User: What does a binder need to grip a surface crowded with both positive and negative charges, with only a few hydrophobic side chains among them? The target is an acyl carrier protein from Holospora, and the binder is an antibody Fv.

Target sequence: MGIDHSNSSVSLETKKKSVDEVFREISEILSQSVAHGKEITMESSITGTFGADSLDQIELVMDLERKFGCKISDEDISKLGTVGEIVELIMRLSSCEEKV

Starting design: VH: EVQLQESGAELVRPGTSVKMSCKAAGYTLKNAVIGWVKQRPGHGLEWIGDIIPIYGITNYNEKFKGKATLTADTSSSTAYMQLSSLTSEDSALYYCARRDYPSESYKEYWGQGTLVTVSA VL: DIVMTQSPASLSASVGETVTITCRASENIDDYLTWYQQKQGKSPQLLVYNAATLAEGVPSRFSGSGSGTQFSLKINSLQPEDFGSYYCQHSKSVPPTFGTGTKLEIK

Co-folded model of the target and the binder:
């Protein structure tokens, strides 16, 4: 907790998160919000498997942006249906070299 | 249980390319990440890269960018690695490994390895 | 890149002994650490993931511990089938590098 995330460039330095870390961080967010104890796999559907409503999805996007230090466009949000699609999005955004 | 079948040994000349395969017969790639690992005698294990086959997302070790190209064909449940501009330093045993990502328990499967010998 | 250093590089021990192999990361990797066993002539096999979680089918005589930069794999009551090489690997970032390896010989 000691790192001030308002100084966003520090957490985004040079290292691209691995698939393992991305999947685990997404799973932790989901287990604390919409998964309700259900097993989480790449195929799990946010609305179908977990039954997330529109508010749940908005909160999920906010949690993802905070956790990964990224901005998720409305276009990208509309295409997110499964955990695997979220992993793909984060891996793609994490590779953007947005650090200075 | 899932068995990854890698393509057979290759004896090739320097400067050429080789493409090897890794097939998960009877299983889809939908939950999987396929990684590729190089092992030379006495040199341990080197991670080359991985691919998320359903999305075609690749990650490479910087040492292997330009050397290795990872692709996948989800309809045949097969991942591929191509090595280009081969030198003697590329002579090695190459493994593919599949990790499936259920949140409670990871499972991981390794192929038997593809031996590449680069000989003048 | 994060450098993973294992100790010892090689080790001989008798059946029934307890051994400990260590892995040090050059920077914090939290608990994103995996242990593999590779028997002679075979592919690596998953032993431990997330630093301390035993993979399915792995005997309870194996245990992983550590977080941050210091990690250990302990093998209690060493058996003949434990002969081989052991590797750690981090998965905190790309590239997820392997440790230098530890060769375990059974006397």
């Amino acid at each position: 907790m000691g790192i001030d995330h308002s100084n966003s460039s520090v957490s985004l330095e040079t290292k691209k998160k691995s698939v393992d870390e991305v999947f685990r961080e997404i799973s932790e967010i989901l287990s604390q919000s919409v998964a309700h104890g259900k097993e989480i796999t790449m195929e799990s559907s946010i609305t179908g498997t977990f039954g997330a409503d529109s508010l749940d999805q908005i909160e999920l996007v906010m949690d993802l942006e905070r956790k990964f230090g990224c901005k998720i466009s409305d276009e990208d949000i509309s295409k997110l249906g499964t955990v695997g699609e979220i992993v793909e999005l984060i891996m793609r955004l994490s590779s953007c070299e947005e650090k200075v | 249980e899932v068995q990854l079948q890698e393509s057979g040994a290759e004896l090739v000349r320097p400067g050429t390319s080789v493409k090897m395969s890794c097939k998960a017969a009877g299983y889809t790639l939908k939950n999987a990440v396929i990684g590729w690992v190089k092992q030379r005698p006495g040199h341990g294990l080197e991670w080359i890269g991985d691919i998320i086959p359903i999305y075609g997302i690749t990650n490479y070790n910087e040492k292997f960018k330009g050397k290795a190209t990872l692709t996948a064909d989800t309809s045949s449940s097969t991942a591929y690695m191509q090595l280009s501009s081969l030198t003697s330093e590329d002579s090695a045993l190459y493994y593919c490994a599949r990790r499936d990502y259920p949140s409670e328990s990871y499972k991981e499967y390794w192929g038997q390895g593809t031996l590449v010998t680069v000989s003048a | 890149d994060i450098v993973m250093t294992q100790s010892p590089a090689s080790l001989s021990a008798s059946v029934g002994e307890t051994v400990t192999i260590t892995c040090r990361a050059s920077e914090n990797i939290d608990d994103y650490l995996t242990w593999y066993q590779q028997k002679q002539g075979k592919s690596p096999q998953l032993l431990v993931y997330n630093a301390a979680t035993l993979a399915e089918g792995v005997p309870s005589r194996f245990s992983g511990s550590g977080s941050g930069t210091q990690f250990s794999l302990k093998i209690n009551s060493l058996q003949p089938e434990d002969f081989g090489s052991y590797y750690c690997q981090h998965s905190k970032s790309v590239p997820p590098t392997f440790g230098t390896g530890t060769k375990l010989e059974i006397k």

Model: It has to repay the cost of stripping water from those charges, through complementary polar groups and close packing. All structures and binding outcomes here are computed, not measured. H: and L: mark the binder's heavy and light chains, target residues have no prefix, and numbering is sequential along each chain.

User: With L:Ser93Asp, does the binder fare better or worse than the starting design?

Model: Better, by prediction, so this variant becomes the current lead. The CDR-L3 serine lies against Lys15 in a target loop. Aspartate keeps that contact and adds a salt bridge, which may help in this setting.

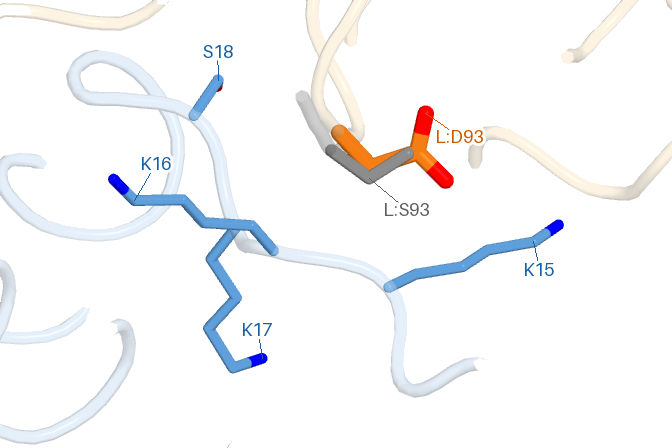
L:Ser93Asp near Lys15 and Lys16, with the old side chain gray, the new one orange and target residues blue. Throughout, dashed lines are the polar contacts of just the one model drawn; a bond that most other predictions lack is treated as absent in the text.

User: Is H:Ile57His + H:Glu104Arg favorable?

Model: Yes, it is predicted to be, and both changes carry forward. In CDR-H2, histidine keeps isoleucine's packing on helical Glu88 and Met91 and also reaches Arg92. In CDR-H3, either residue at H:104 only grazes Glu39, though losing an acid there could ease repulsion. H:Asn31 also gains a hydrogen bond to Glu43. Neither change can take sole credit.

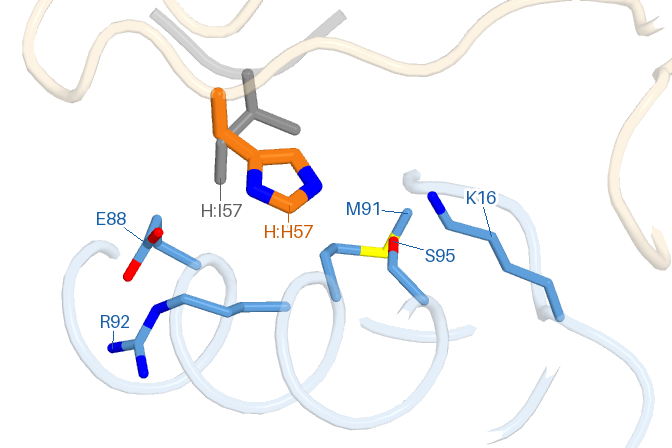
H:Ile57His with Glu88, Met91 and Arg92.

User: What's the verdict on H:Tyr101His + H:Tyr106Phe?

Model: Unfavorable: predicted binding weakens, so both tyrosines stay. Histidine retains the hydrogen bond to Asp20 and contact with Phe23, but loses Val19 and Met42. Phenylalanine at H:106 gives up packing on Phe23, and the H:Asn31 bond to Glu43 disappears. Poorer coverage of this hydrophobic patch is a plausible cost, though the two changes cannot be separated.

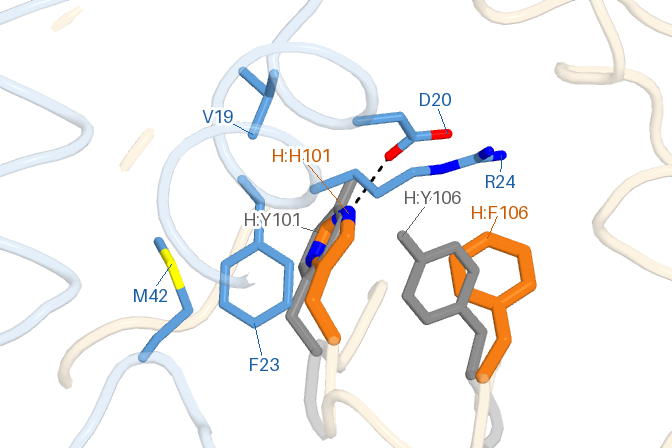
H:Tyr101His + H:Tyr106Phe with Val19, Asp20, Phe23 and Met42.

User: Tell me how L:Val94Ala compares with the current lead.

Model: Worse in the model, so valine stays. Alanine preserves the backbone hydrogen bond with Lys16 but no longer packs against it, and the binder shifts position. Valine's branched side chain probably helps seat CDR-L3 on this loop.

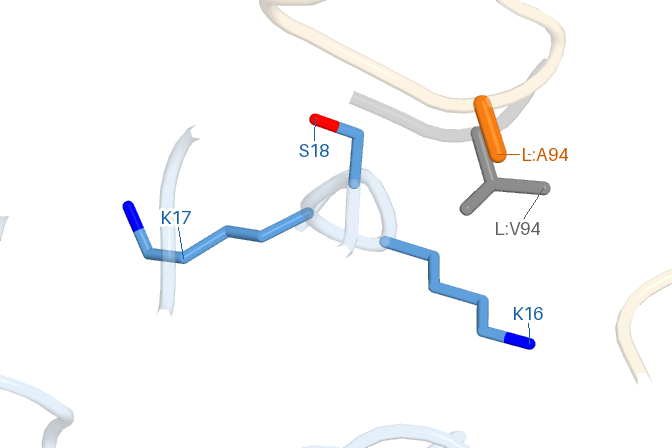
L:Val94Ala beside Lys16, Lys17 and Ser18.

User: Is H:Tyr55Asn a favorable change?

Model: It is predicted to be neutral and is not kept. Tyrosine covers Gly84, Glu85 and Glu88 and hydrogen-bonds to the Glu85 backbone. Asparagine touches Glu88 and bonds to the Gly84 backbone instead, while H:Asn31 gains a bond to Thr41. An aromatic ring seems dispensable against this acidic helix.

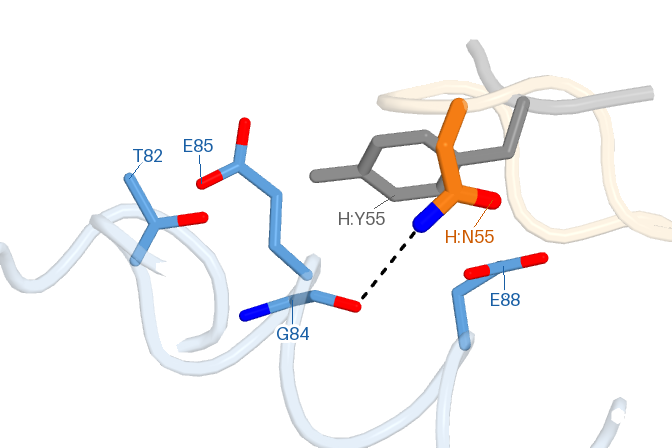
H:Tyr55Asn with Gly84, Glu85 and Glu88.

User: And the verdict on H:Arg104Val?

Model: No real change in computed binding, so arginine remains. Both residues merely brush Glu39, and H:Asn31 loses its bond to Glu43. The positive charge apparently contributes little in this design.

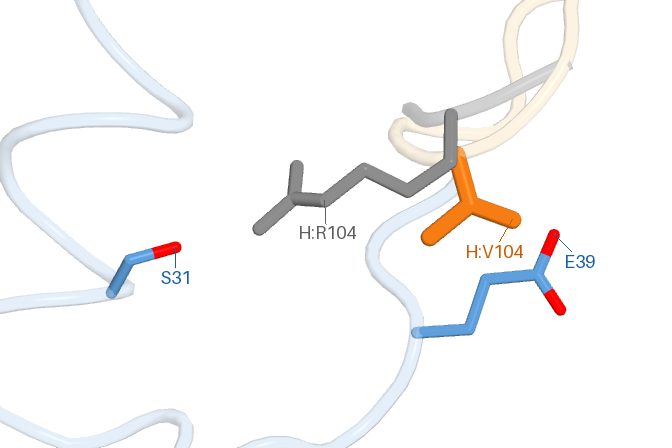
H:Arg104Val near Ser31 and Glu39.

User: How does H:Pro102Gly fare against the current lead?

Model: Better, as modelled, so this variant takes over as the lead. Both residues skim Phe23, Glu39, Ile40 and Thr41, so the contacts do not explain it. Removing proline's backbone constraint may let CDR-H3 settle more comfortably.

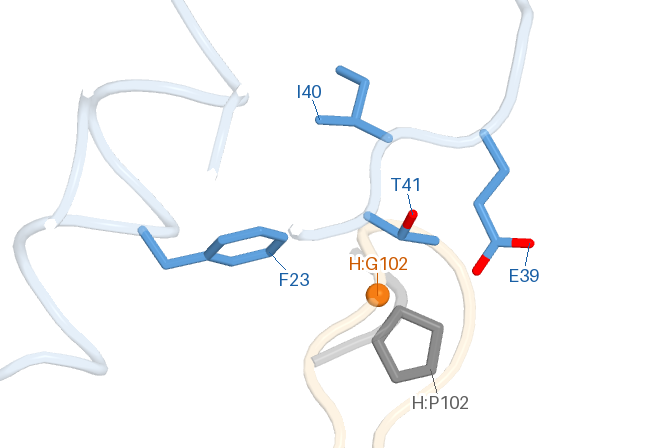
H:Pro102Gly with Phe23, Glu39, Ile40 and Thr41.

User: Could you say whether H:Ser105Val helps?

Model: The prediction is neutral, and serine stays. Its hydrogen bond to Glu39 gives way to a glancing contact. That bond may be worth little because water competes for the same groups.

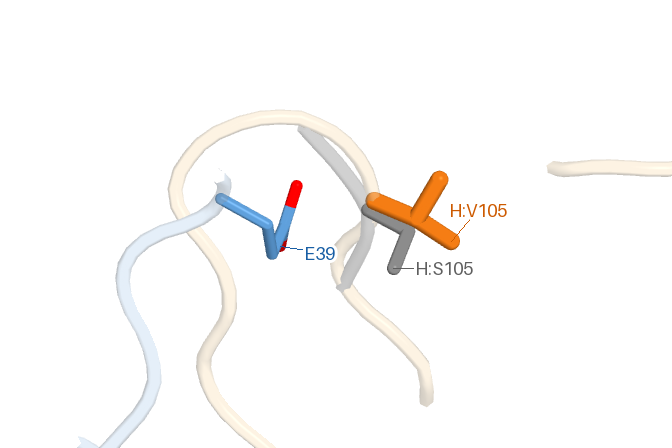
H:Ser105Val beside Glu39.

User: What's the verdict on L:Glu27Asp?

Model: Expected binding hardly moves, so the current lead stands. This CDR-L1 glutamate forms a salt bridge with Lys15 in the starting design but only grazes it in the lead. The shorter aspartate makes no lasting contact, apparently sacrificing little.

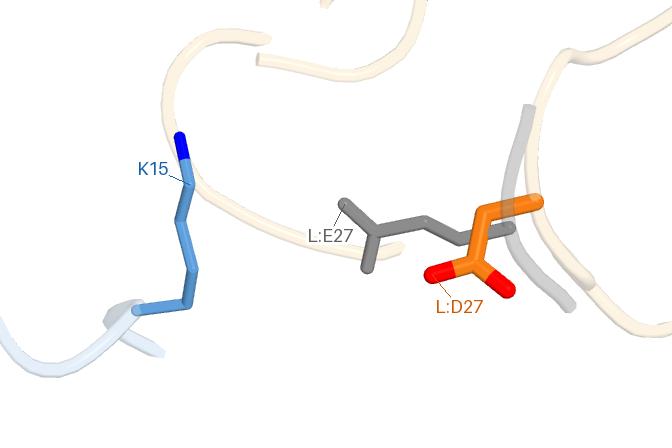
L:Glu27Asp near Lys15.

User: Does the H:Gly102Tyr variant hold the target more or less tightly than the current lead?

Model: Neither; it is predicted to be about equal, and glycine stays. Tyrosine turns light contact with Glu39 and Thr41 into packing, and H:Asn31 bonds to the Met42 backbone, but H:Arg104 loses packing on Glu39. Since such different sizes perform alike, avoiding proline may matter more than filling space.

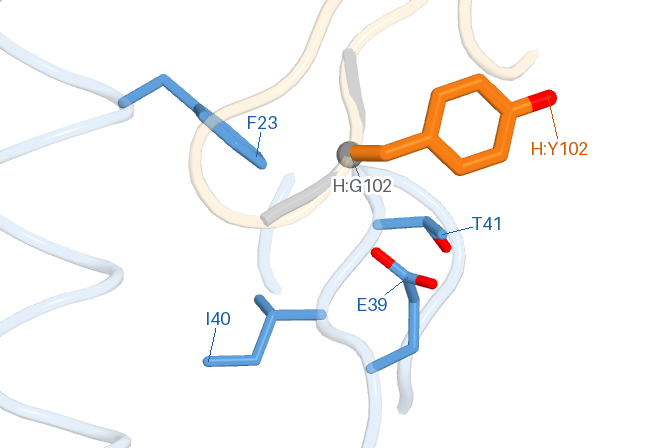
H:Gly102Tyr with Phe23, Glu39, Ile40 and Thr41.

User: Is L:Ser91Thr favorable?

Model: It is neutral in the model and is set aside. Both residues bond to Ser18 through their backbone, and both touch and hydrogen-bond to Asp20, so a small hydroxyl side chain seems sufficient. Nearby, L:Lys92 gains a backbone bond with Ser18 but loses packing on Glu21, which now has the like-charged L:Asp93 close by.

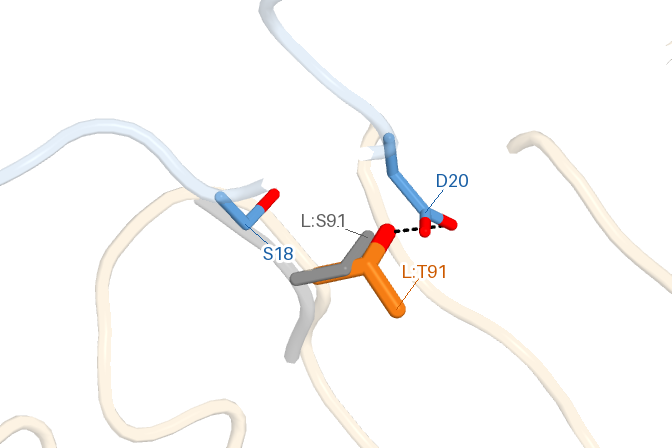
L:Ser91Thr with Ser18 and Asp20.

User: What's the verdict on H:Lys30Arg + H:Asp50Arg?

Model: No real predicted difference, so neither is kept. The original residues scarcely reach Glu43 and Val19, respectively. H:Arg30 forms a salt bridge with Glu85, and H:Arg50 packs on Val19, as does H:Val33. However, H:His57 and H:Asn59 lose hydrogen bonds to Lys16. The gains and losses may cancel.

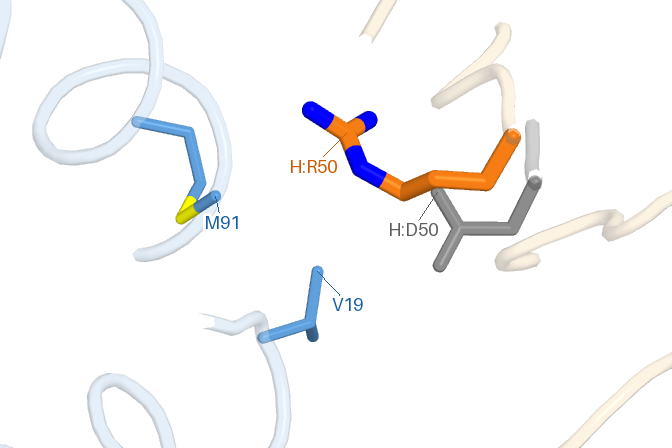
H:Asp50Arg with Val19 and Met91.

User: Tell me whether H:Tyr55Arg does better or worse than the current lead.

Model: Better, by prediction, and it takes the lead. Arginine gives up tyrosine's Gly84 contact and its bond to the Glu85 backbone, but still packs on Glu85 and Glu88. It adds a salt bridge with Glu88 and a bond from its own backbone to Arg92, while H:Tyr106 packs on Phe23. Given the neutral result with asparagine, positive charge on a long side chain probably suits this helix.

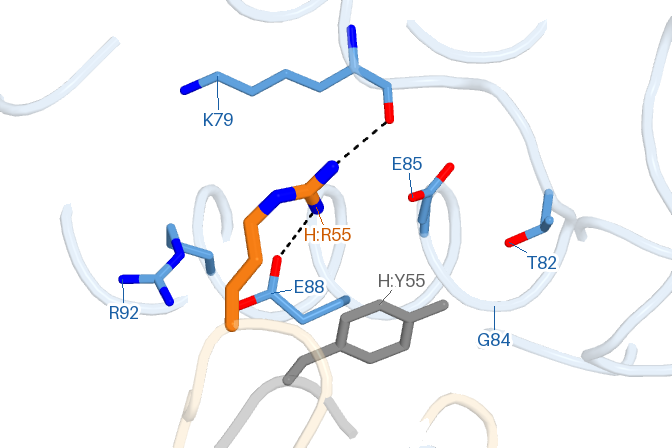
H:Tyr55Arg with Glu85, Glu88 and Arg92.

User: Would L:Tyr32Arg be favorable?

Model: It is computed to be neutral, so tyrosine remains, lying across Asp20, Glu21 and Arg24. Arginine forms a salt bridge with Glu21 but brings positive charge against Arg24, and Asp20 loses its bonds to H:Arg99 and H:Tyr101. On this mixed-charge helix, those costs may offset the attraction.

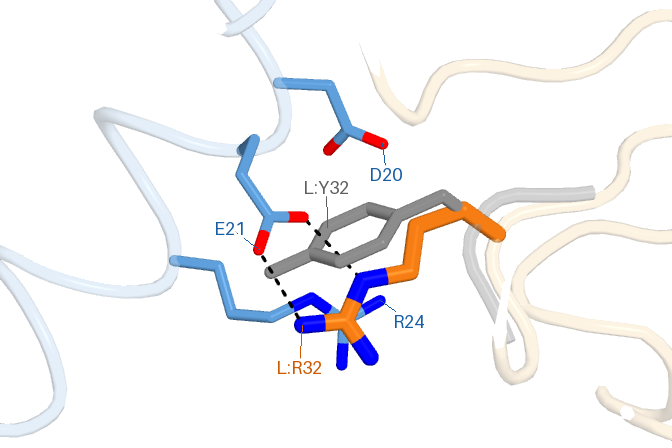
L:Tyr32Arg with Asp20, Glu21 and Arg24.

User: What's the verdict on H:Asn59Asp + H:Ser103Val?

Model: Favorable: predicted binding strengthens, and both enter the current lead. Aspartate replaces a hydrogen bond to Lys16 with a salt bridge and packing. Valine loses serine's side-chain bond to Ile40 but keeps the backbone pairing and packing there, adding contact with Phe23 and a backbone bond to Glu39. Elsewhere, H:Tyr101 pairs backbones with Met42 and H:Arg104 forms a salt bridge with Glu39, while H:Arg99 loses its bridge to Asp20. Both charge matching and hydrophobic contact could contribute.

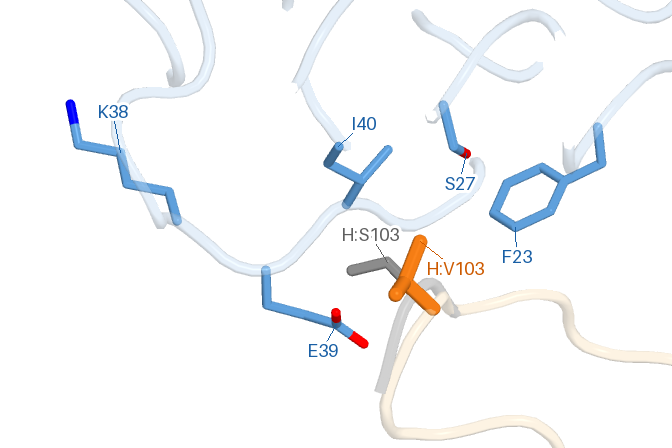
H:Ser103Val with Phe23, Glu39 and Ile40.

User: Does L:Asp93Ser put the binder ahead of the current lead or behind it?

Model: Neither; modelled binding is about equal, and aspartate stays. Serine still lies against Lys15, but that salt bridge disappears, as does the one between H:Arg104 and Glu39. The earlier benefit of aspartate therefore seems to depend on the surrounding design.

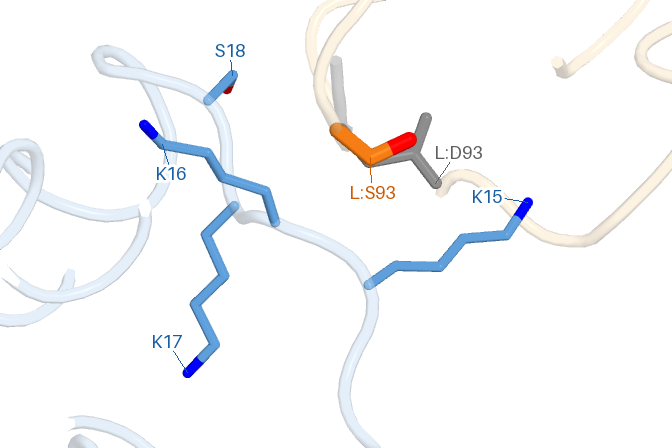
L:Asp93Ser near Lys15 and Lys16.

User: Which design comes out best overall?

Model: The one carrying L:Ser93Asp + H:Ile57His + H:Glu104Arg + H:Pro102Gly + H:Tyr55Arg + H:Asn59Asp + H:Ser103Val. It is predicted to bind far better than the start, with a confidently modelled interface.

Final design: VH: EVQLQESGAELVRPGTSVKMSCKAAGYTLKNAVIGWVKQRPGHGLEWIGDIIPIRGHTDYNEKFKGKATLTADTSSSTAYMQLSSLTSEDSALYYCARRDYGVRSYKEYWGQGTLVTVSA VL: DIVMTQSPASLSASVGETVTITCRASENIDDYLTWYQQKQGKSPQLLVYNAATLAEGVPSRFSGSGSGTQFSLKINSLQPEDFGSYYCQHSKDVPPTFGTGTKLEIK

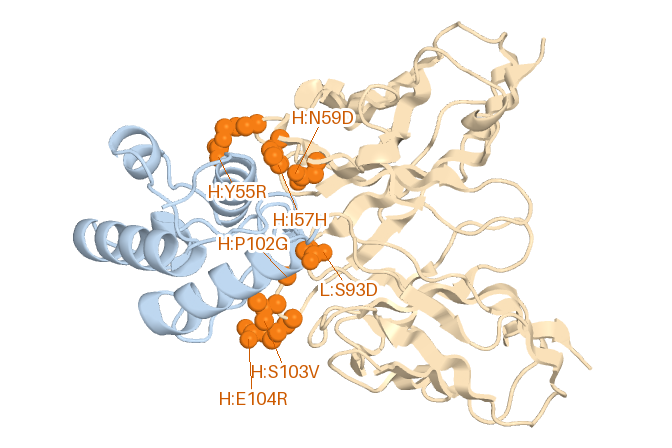
The whole final complex, with the target pale blue, the binder pale orange and side chains that differ from the start as orange spheres.

User: So what does this target want from a binder?

Model: The predictions favor matching charge where one sign dominates: arginine at H:55 against Glu85 and Glu88, and aspartates at H:59 and L:93 facing Lys16 and Lys15. The evidence is clearest for H:55, since H:59 changes only in a pair and L:93 matters less later. Histidine at H:57, also introduced in a pair, spans Glu88, Met91 and Arg92.

They also favor covering the hydrophobic patch of Val19, Phe23, Ile40 and Met42 with H:Tyr101 and H:Val103, and keeping L:Val94 against Lys16, each supported by backbone hydrogen bonds. A small hydroxyl side chain at L:91 suits Asp20, and uncharged L:Tyr32 serves the mixed charges of Asp20, Glu21 and Arg24.

They disfavor proline at H:102, trimming L:94 to alanine, and replacing H:Tyr101 and H:Tyr106 together with histidine and phenylalanine. Extra salt bridges offer little predicted gain when they come at the expense of existing contacts.